User: The target is a PTS EIIA type-1 domain-containing protein from Bacilli.

Target sequence: MSIFRRKQKINDDKLYAPATGSLISLEDVSDSVFAQKLMGDGFGFKPTTGNIYSPVSGTVTLVASTKHALGFTMDNGLEVLLHMGVDTVELNGAPFDINIKKGARVRGGELLGTMNLAQVSEAKLDDVLIVVITNTSDQLDQLTLPEPQVFDGGTELGSGTAKGEN

Starting nanobody sequence: EVQLVESGGGLVQAGGSLRLSCAASGRTSSLITMGWFRQAPGKERTFVARIIWIYGLPYYADSVKGRFTISRDNAKNTVYLQMNSLKPEDTAIYYCAAAGTNSSLEDYSYWGQGTQVTVSS

Predicted structure:
Amino acid sequence: MSIFRRKQKINDDKLYAPATGSLISLEDVSDSVFAQKLMGDGFGFKPTTGNIYSPVSGTVTLVASTKHALGFTMDNGLEVLLHMGVDTVELNGAPFDINIKKGARVRGGELLGTMNLAQVSEAKLDDVLIVVITNTSDQLDQLTLPEPQVFDGGTELGSGTAKGEN
Amino acid sequence: EVQLVESGGGLVQAGGSLRLSCAASGRTSSLITMGWFRQAPGKERTFVARIIWIYGLPYYADSVKGRFTISRDNAKNTVYLQMNSLKPEDTAIYYCAAAGTNSSLEDYSYWGQGTQVTVSS
Repeated sequence: MSIFRRKQKINDDKLYAPATGSLISLEDVSDSVFAQKLMGDGFGFKPTTGNIYSPVSGTVTLVASTKHALGFTMDNGLEVLLHMGVDTVELNGAPFDINIKKGARVRGGELLGTMNLAQVSEAKLDDVLIVVITNTSDQLDQLTLPEPQVFDGGTELGSGTAKGEN
Repeated sequence: EVQLVESGGGLVQAGGSLRLSCAASGRTSSLITMGWFRQAPGKERTFVARIIWIYGLPYYADSVKGRFTISRDNAKNTVYLQMNSLKPEDTAIYYCAAAGTNSSLEDYSYWGQGTQVTVSS
């Protein structure tokens, strides 16, 4: 039986593994702007395979023209950026097959597309995934992440709560 | 070592529009955000809007959402503030500002001289 589906607003504070691979601390990513938290708080993730999953439930607010970066607004109001690889904008979209569009609703852990890890490696670039909350200073209440470890892509790995509006 | 020059202020009727510009020059490569603050007579300076430079990601104060749009032109090192549906409460000196971080609204290191916006009823 086919069920009519509409992607509903999910009041979901959870963060999800953006790929299969290993969670790393944000301070350990190779890009100093991200590692120093100049963009906001978050985490890094070293992928072992190229499937890319939504790190949050919410609305897509940015799809970079080269597909190397995606932006989201979580239902709680946090603004989240997924940046795929370091300097991968230089590859002009070649490694990315991302079909999600600005304005779309996504569920955390939903498959968004693929990143060709071999092409990134051939270009001698770092394929690390970087997830940051770009309104950290304004809206982030608590970021909860486990110790670095391995995750299957799309599984829950932590949470980000927003400052309350009572 | 970063200079910010605003333009586009003026007098406008309520309901009207203005577009502010802010050109950055000097050592701009370390900038992460550029944005706009405003100061009404007798009030503290308050945040209006900012844009994360390399992604074009905007953020707005609640009082201007839906009416104001911040944008950028990377080739000219320039940000714009398109102000629509202007209200008398929008009357203020508007300052362009820039920072090497997106982690604080209080750590803007570079400021323009300001441009006056006056909205008459």

All structures and substitution effects here are computed predictions, not measurements.

Numbering each chain sequentially, what does Y55L in the binder's CDR2 do?

Model: Predicted binding is much weaker. Y55 lies against target residues M39, L62, A69, L81 and H83, and hydrogen bonds to H83. With leucine, no reliable complex emerges, perhaps because it can neither fill this largely hydrophobic patch nor make that bond.

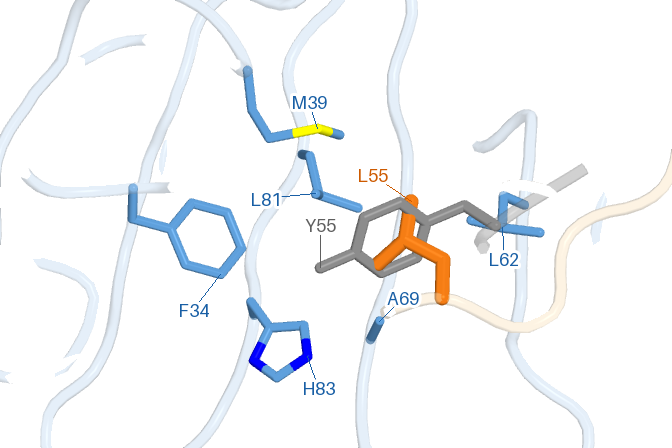
Y55L, with the old side chain gray, the new one orange, and target residues including M39, L62 and H83 blue. Here and below, any dashes link polar atoms that lie close in one sampled model; the text goes by what most predictions agree on, which may be fewer bonds.

User: What about L57M in CDR2 with T101D in CDR3?

Model: The pair is strongly disfavored by the calculation. In the parent sequence, L57 rests on target L62 and T101 grazes target L38. The variant cannot be placed with confidence. A charge beside L38 may be costly, but either substitution could be responsible.

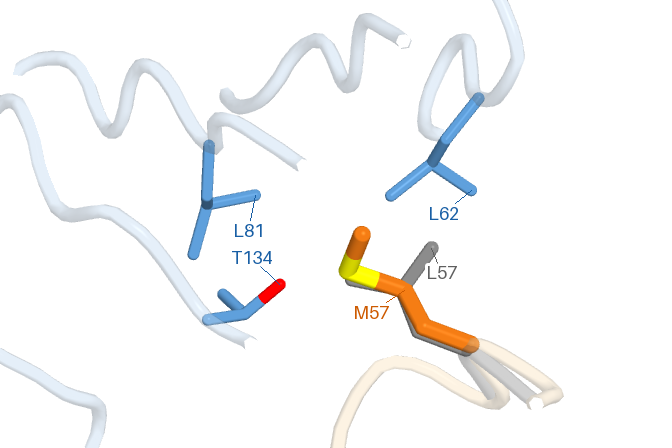
L57M with target L62, L81 and T134.

User: How does S104Q in CDR3 fare?

Model: Predicted binding is reduced. The residue trades a faint contact with target S137 for one with L38, and the binder shifts. Binder L105 gains packing on target M39, but N102 loses its hold on L38 and M39, suggesting that the longer side chain unsettles the loop.

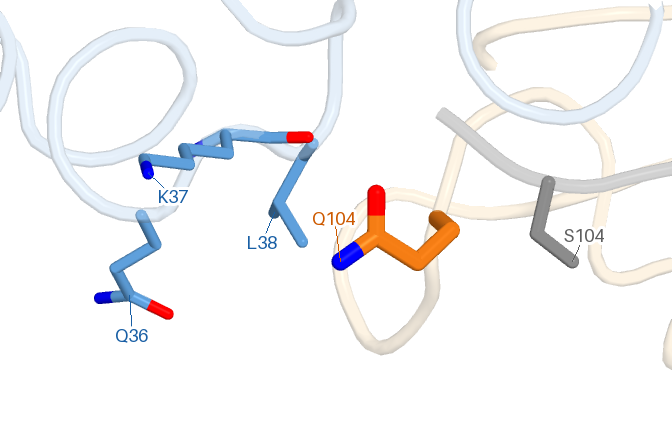
S104Q with target Q36, K37 and L38, the old binder overlaid on the new pose.

User: And I32L in CDR1 together with N102D in CDR3?

Model: This step is predicted to be very damaging. I32 originally contacts target V33, while N102 packs against M39 and hydrogen bonds to the target backbone at L38, M39 and T134. The variant has no dependable binding mode. Aspartate lacks the amide's hydrogen bond donor and adds a charge, a plausible cause that this pair does not isolate.

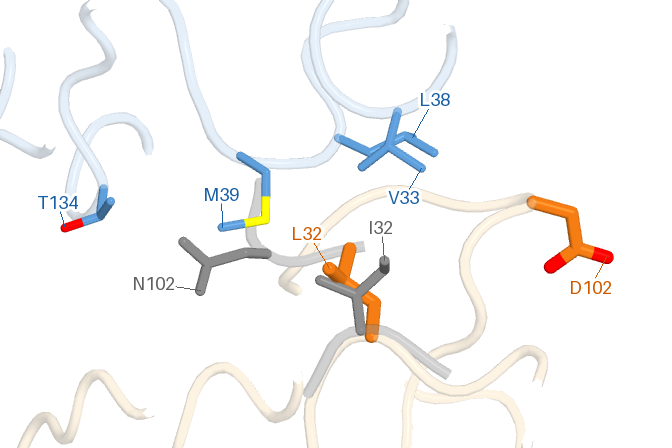
N102D and I32L overlaid on the earlier pose, with target V33, L38, M39 and T134.

User: Back in CDR2, what happens with Y55M?

Model: The variant is predicted to bind far worse, and its placement is uncertain. Methionine is hydrophobic and flexible, yet like leucine it cannot stand in for tyrosine. The patch around target H83 seems to need the ring, the hydroxyl or both.

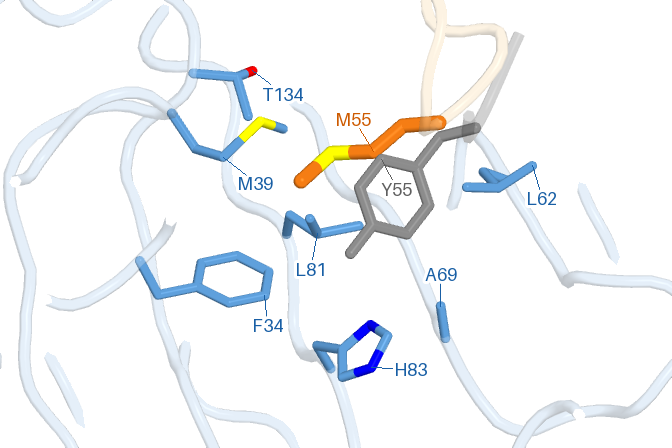
Y55M overlaid on the earlier pose, with target residues including F34, M39, L81 and H83.

User: What does Y59K in CDR2 do?

Model: Predicted binding is sharply reduced. Y59 leans on target N135, whereas the lysine variant yields no trustworthy arrangement. A flexible, charged chain may be a poor replacement for the ring's broad packing surface.

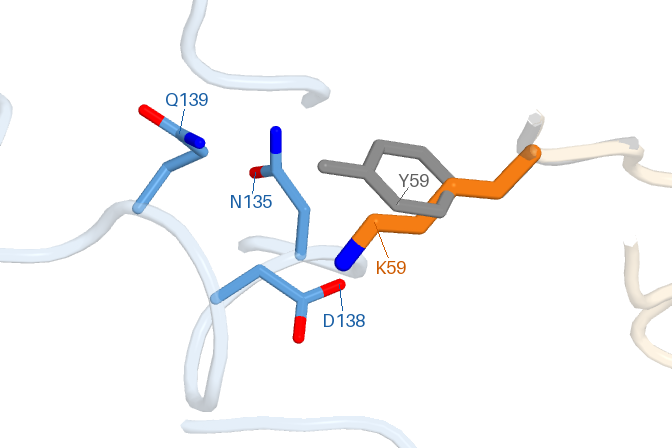
Y59K overlaid on the earlier pose, with target N135, D138 and Q139.

User: How about N102F in CDR3?

Model: The calculation heavily disfavors it and gives no reliable pose. Phenylalanine cannot make asparagine's side-chain hydrogen bonds to target M39 and T134, and it may be too bulky for a position so close to the target's backbone.

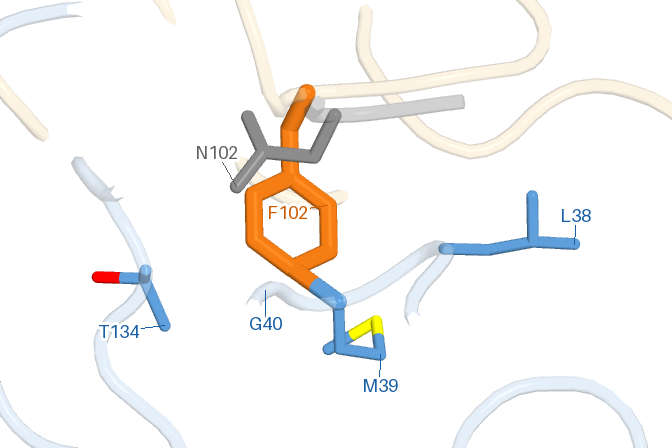
N102F with target L38, M39, G40 and T134.

User: And Y59R in CDR2?

Model: Predicted binding is weaker. Instead of packing on target N135, the new residue only brushes T134, and the binder moves. Binder R50 loses its salt bridge to target D138, I52 leaves T134, and Y55 gives up M39 while gaining D31 and V33. Neither positively charged replacement seems to reproduce the support of the tyrosine ring.

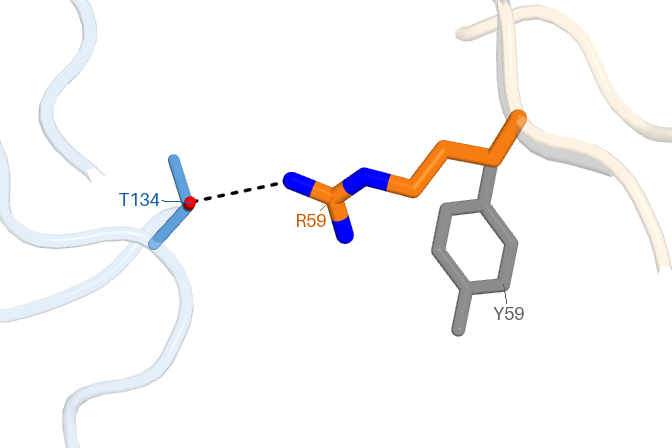
Y59R with target T134, the old binder overlaid on the new pose.

User: What comes of L105F in CDR3?

Model: It is predicted to bind worse. L105 only skims target S137 and D138, while phenylalanine packs against L38, M39, G40 and T134 in a shifted pose. Binder R50, Y59 and E106 gain hydrogen bonds, but the R50 salt bridge disappears, as do N102's bonds to target L38 and M39. The ring may compete with N102 for the same surface.

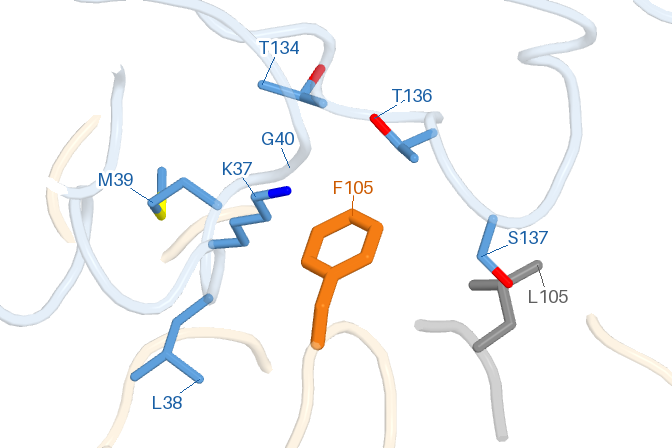
L105F with target residues including L38, M39, G40 and T134, the old binder overlaid on the new pose.

User: What about I52Y in CDR2 plus S103F in CDR3?

Model: Together they are predicted to be highly damaging. I52 sits against target M39 and T134, and S103 hydrogen bonds to target K37 and S137. With both enlarged, no convincing complex forms. Crowding is a reasonable guess, though it cannot be pinned on either position.

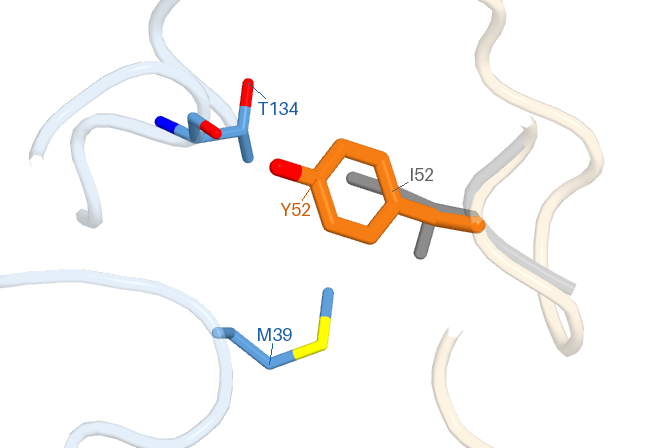
I52Y overlaid on the earlier pose, with target M39 and T134.

User: Suppose L57M in CDR2 is paired with S103T in CDR3?

Model: Predicted binding is reduced. Binder residue 57 moves from target L62 to T134. T103 keeps the backbone hydrogen bond to target S137 but lacks serine's bond to the K37 backbone. Either change could account for the result.

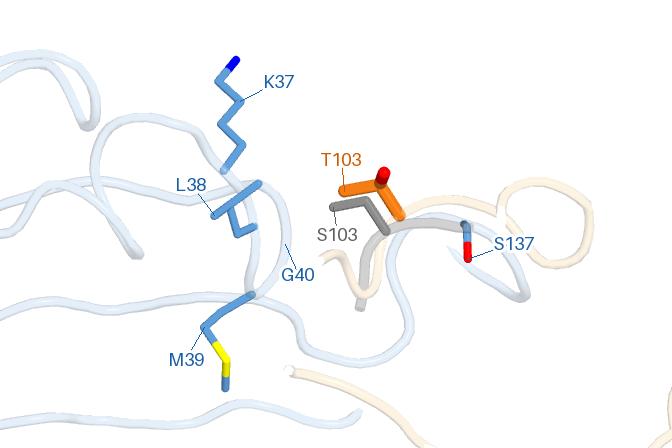
S103T with target K37, L38, M39, G40 and S137.

User: How do L57F in CDR2 and N102Y in CDR3 fare together?

Model: Predicted binding is far weaker. Aromatic rings replace the leucine on target L62 and the asparagine beside target M39, and the resulting pose is too uncertain to interpret. Since N102F alone is similarly disfavored, bulk at 102 is a likely contributor.

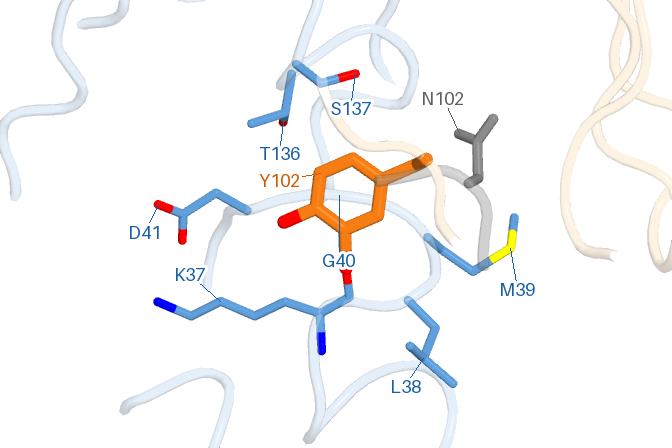
N102Y with target residues including L38, M39, G40 and S137.

User: What does N102V in CDR3 do?

Model: Predicted binding is improved, and this variant becomes the parent sequence. Valine gives up asparagine's side-chain hydrogen bonds but keeps the backbone bond to target L38 and packs on both M39 and T134. Binder I32 gains contact with target L38, and T101 hydrogen bonds to that residue's backbone. R50 exchanges its salt bridge with target D138 for a bond to the T134 backbone.

The amide therefore appears dispensable. A compact, uncharged side chain seems to suit this spot, which fits the results with aromatics and aspartate as well.

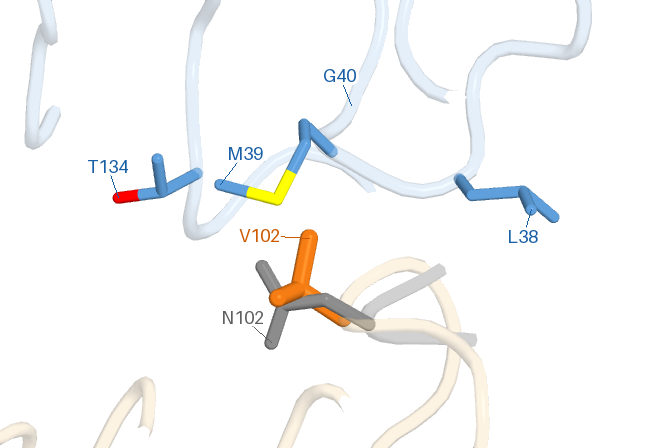
N102V with target L38, M39, G40 and T134.

User: On that background, what about I32L in CDR1 with I54T in CDR2?

Model: The step is predicted to be advantageous, so both join N102V in the parent sequence. L32 packs on target V33, where I32 was on L38. Residue 54 has no lasting target contact before or after. Binder L57 gains target T61 and S103 gains backbone-to-backbone bonds with L38 and S137, while T101 loses packing on L38.

The loops may settle more snugly, but neither substitution can be credited alone. The result also points to N102D as the likelier liability in the earlier pair with I32L.

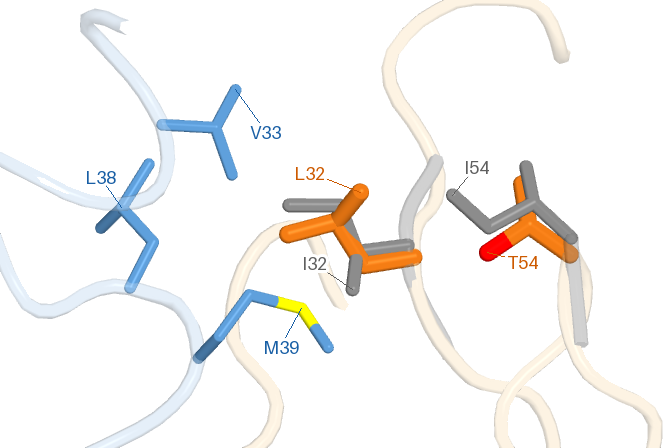
I32L and I54T with target V33, L38 and M39.

User: And A99G in CDR3?

Model: Predicted binding is essentially unchanged, and the parent sequence keeps A99. Neither residue makes steady contact with the target. Binder L32 and T101 gain packing on target L38, while L57 leaves target T61 and T101 and L105 each lose a hydrogen bond. These changes may roughly cancel.

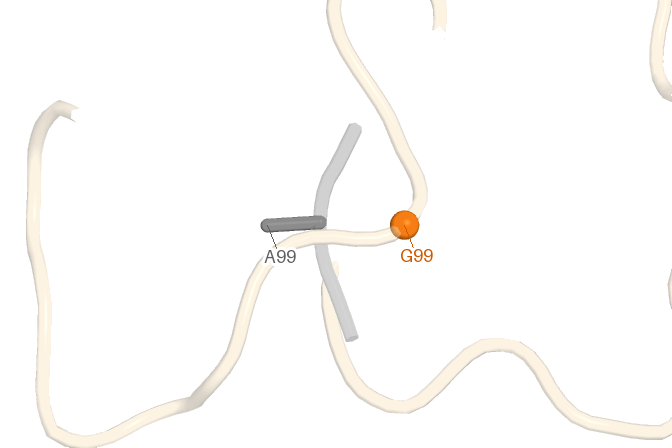
A99G, with no target residue near enough to be drawn.

User: Which design is best overall?

Model: The one carrying I32L, I54T and N102V. It is predicted to bind far better than the starting nanobody, with a confidently modelled interface.

Final sequence: EVQLVESGGGLVQAGGSLRLSCAASGRTSSLLTMGWFRQAPGKERTFVARIIWTYGLPYYADSVKGRFTISRDNAKNTVYLQMNSLKPEDTAIYYCAAAGTVSSLEDYSYWGQGTQVTVSS

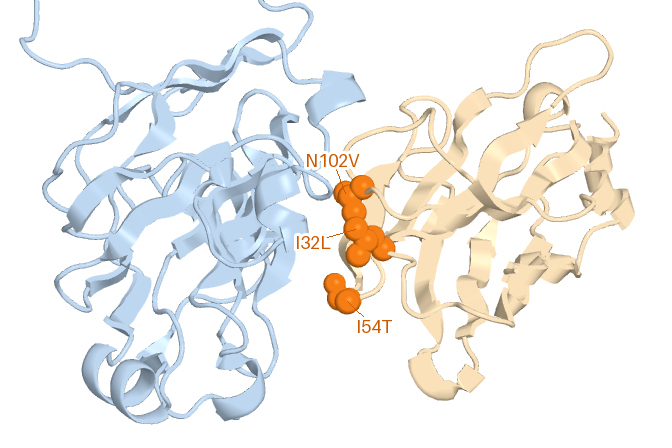
The final complex, with the target pale blue, the binder pale orange and the side chains changed from the start as orange spheres.

User: What does this target want from a binder?

Model: In CDR2, the predictions favor tyrosine at 55, covering the target patch of M39, L62, A69 and L81 and hydrogen bonding to H83. They also favor tyrosine at 59, which in the final design meets target E79, N135 and D138. Aliphatic side chains at binder positions 32, 52 and 57 supply further packing, and R50 bonds to the target's T134 backbone.

In CDR3, they favor compact residues that let the main chain hydrogen bond to target L38 and S137: valine at 102, against M39 and T134, and serine at 103.

They disfavor leucine or methionine at 55, positive charge at 59, aromatics at 102 or 105, and glutamine at 104. Aspartate at 101 or 102 and the replacements at 52, 57 and 103 also look risky, though that evidence comes only from paired substitutions.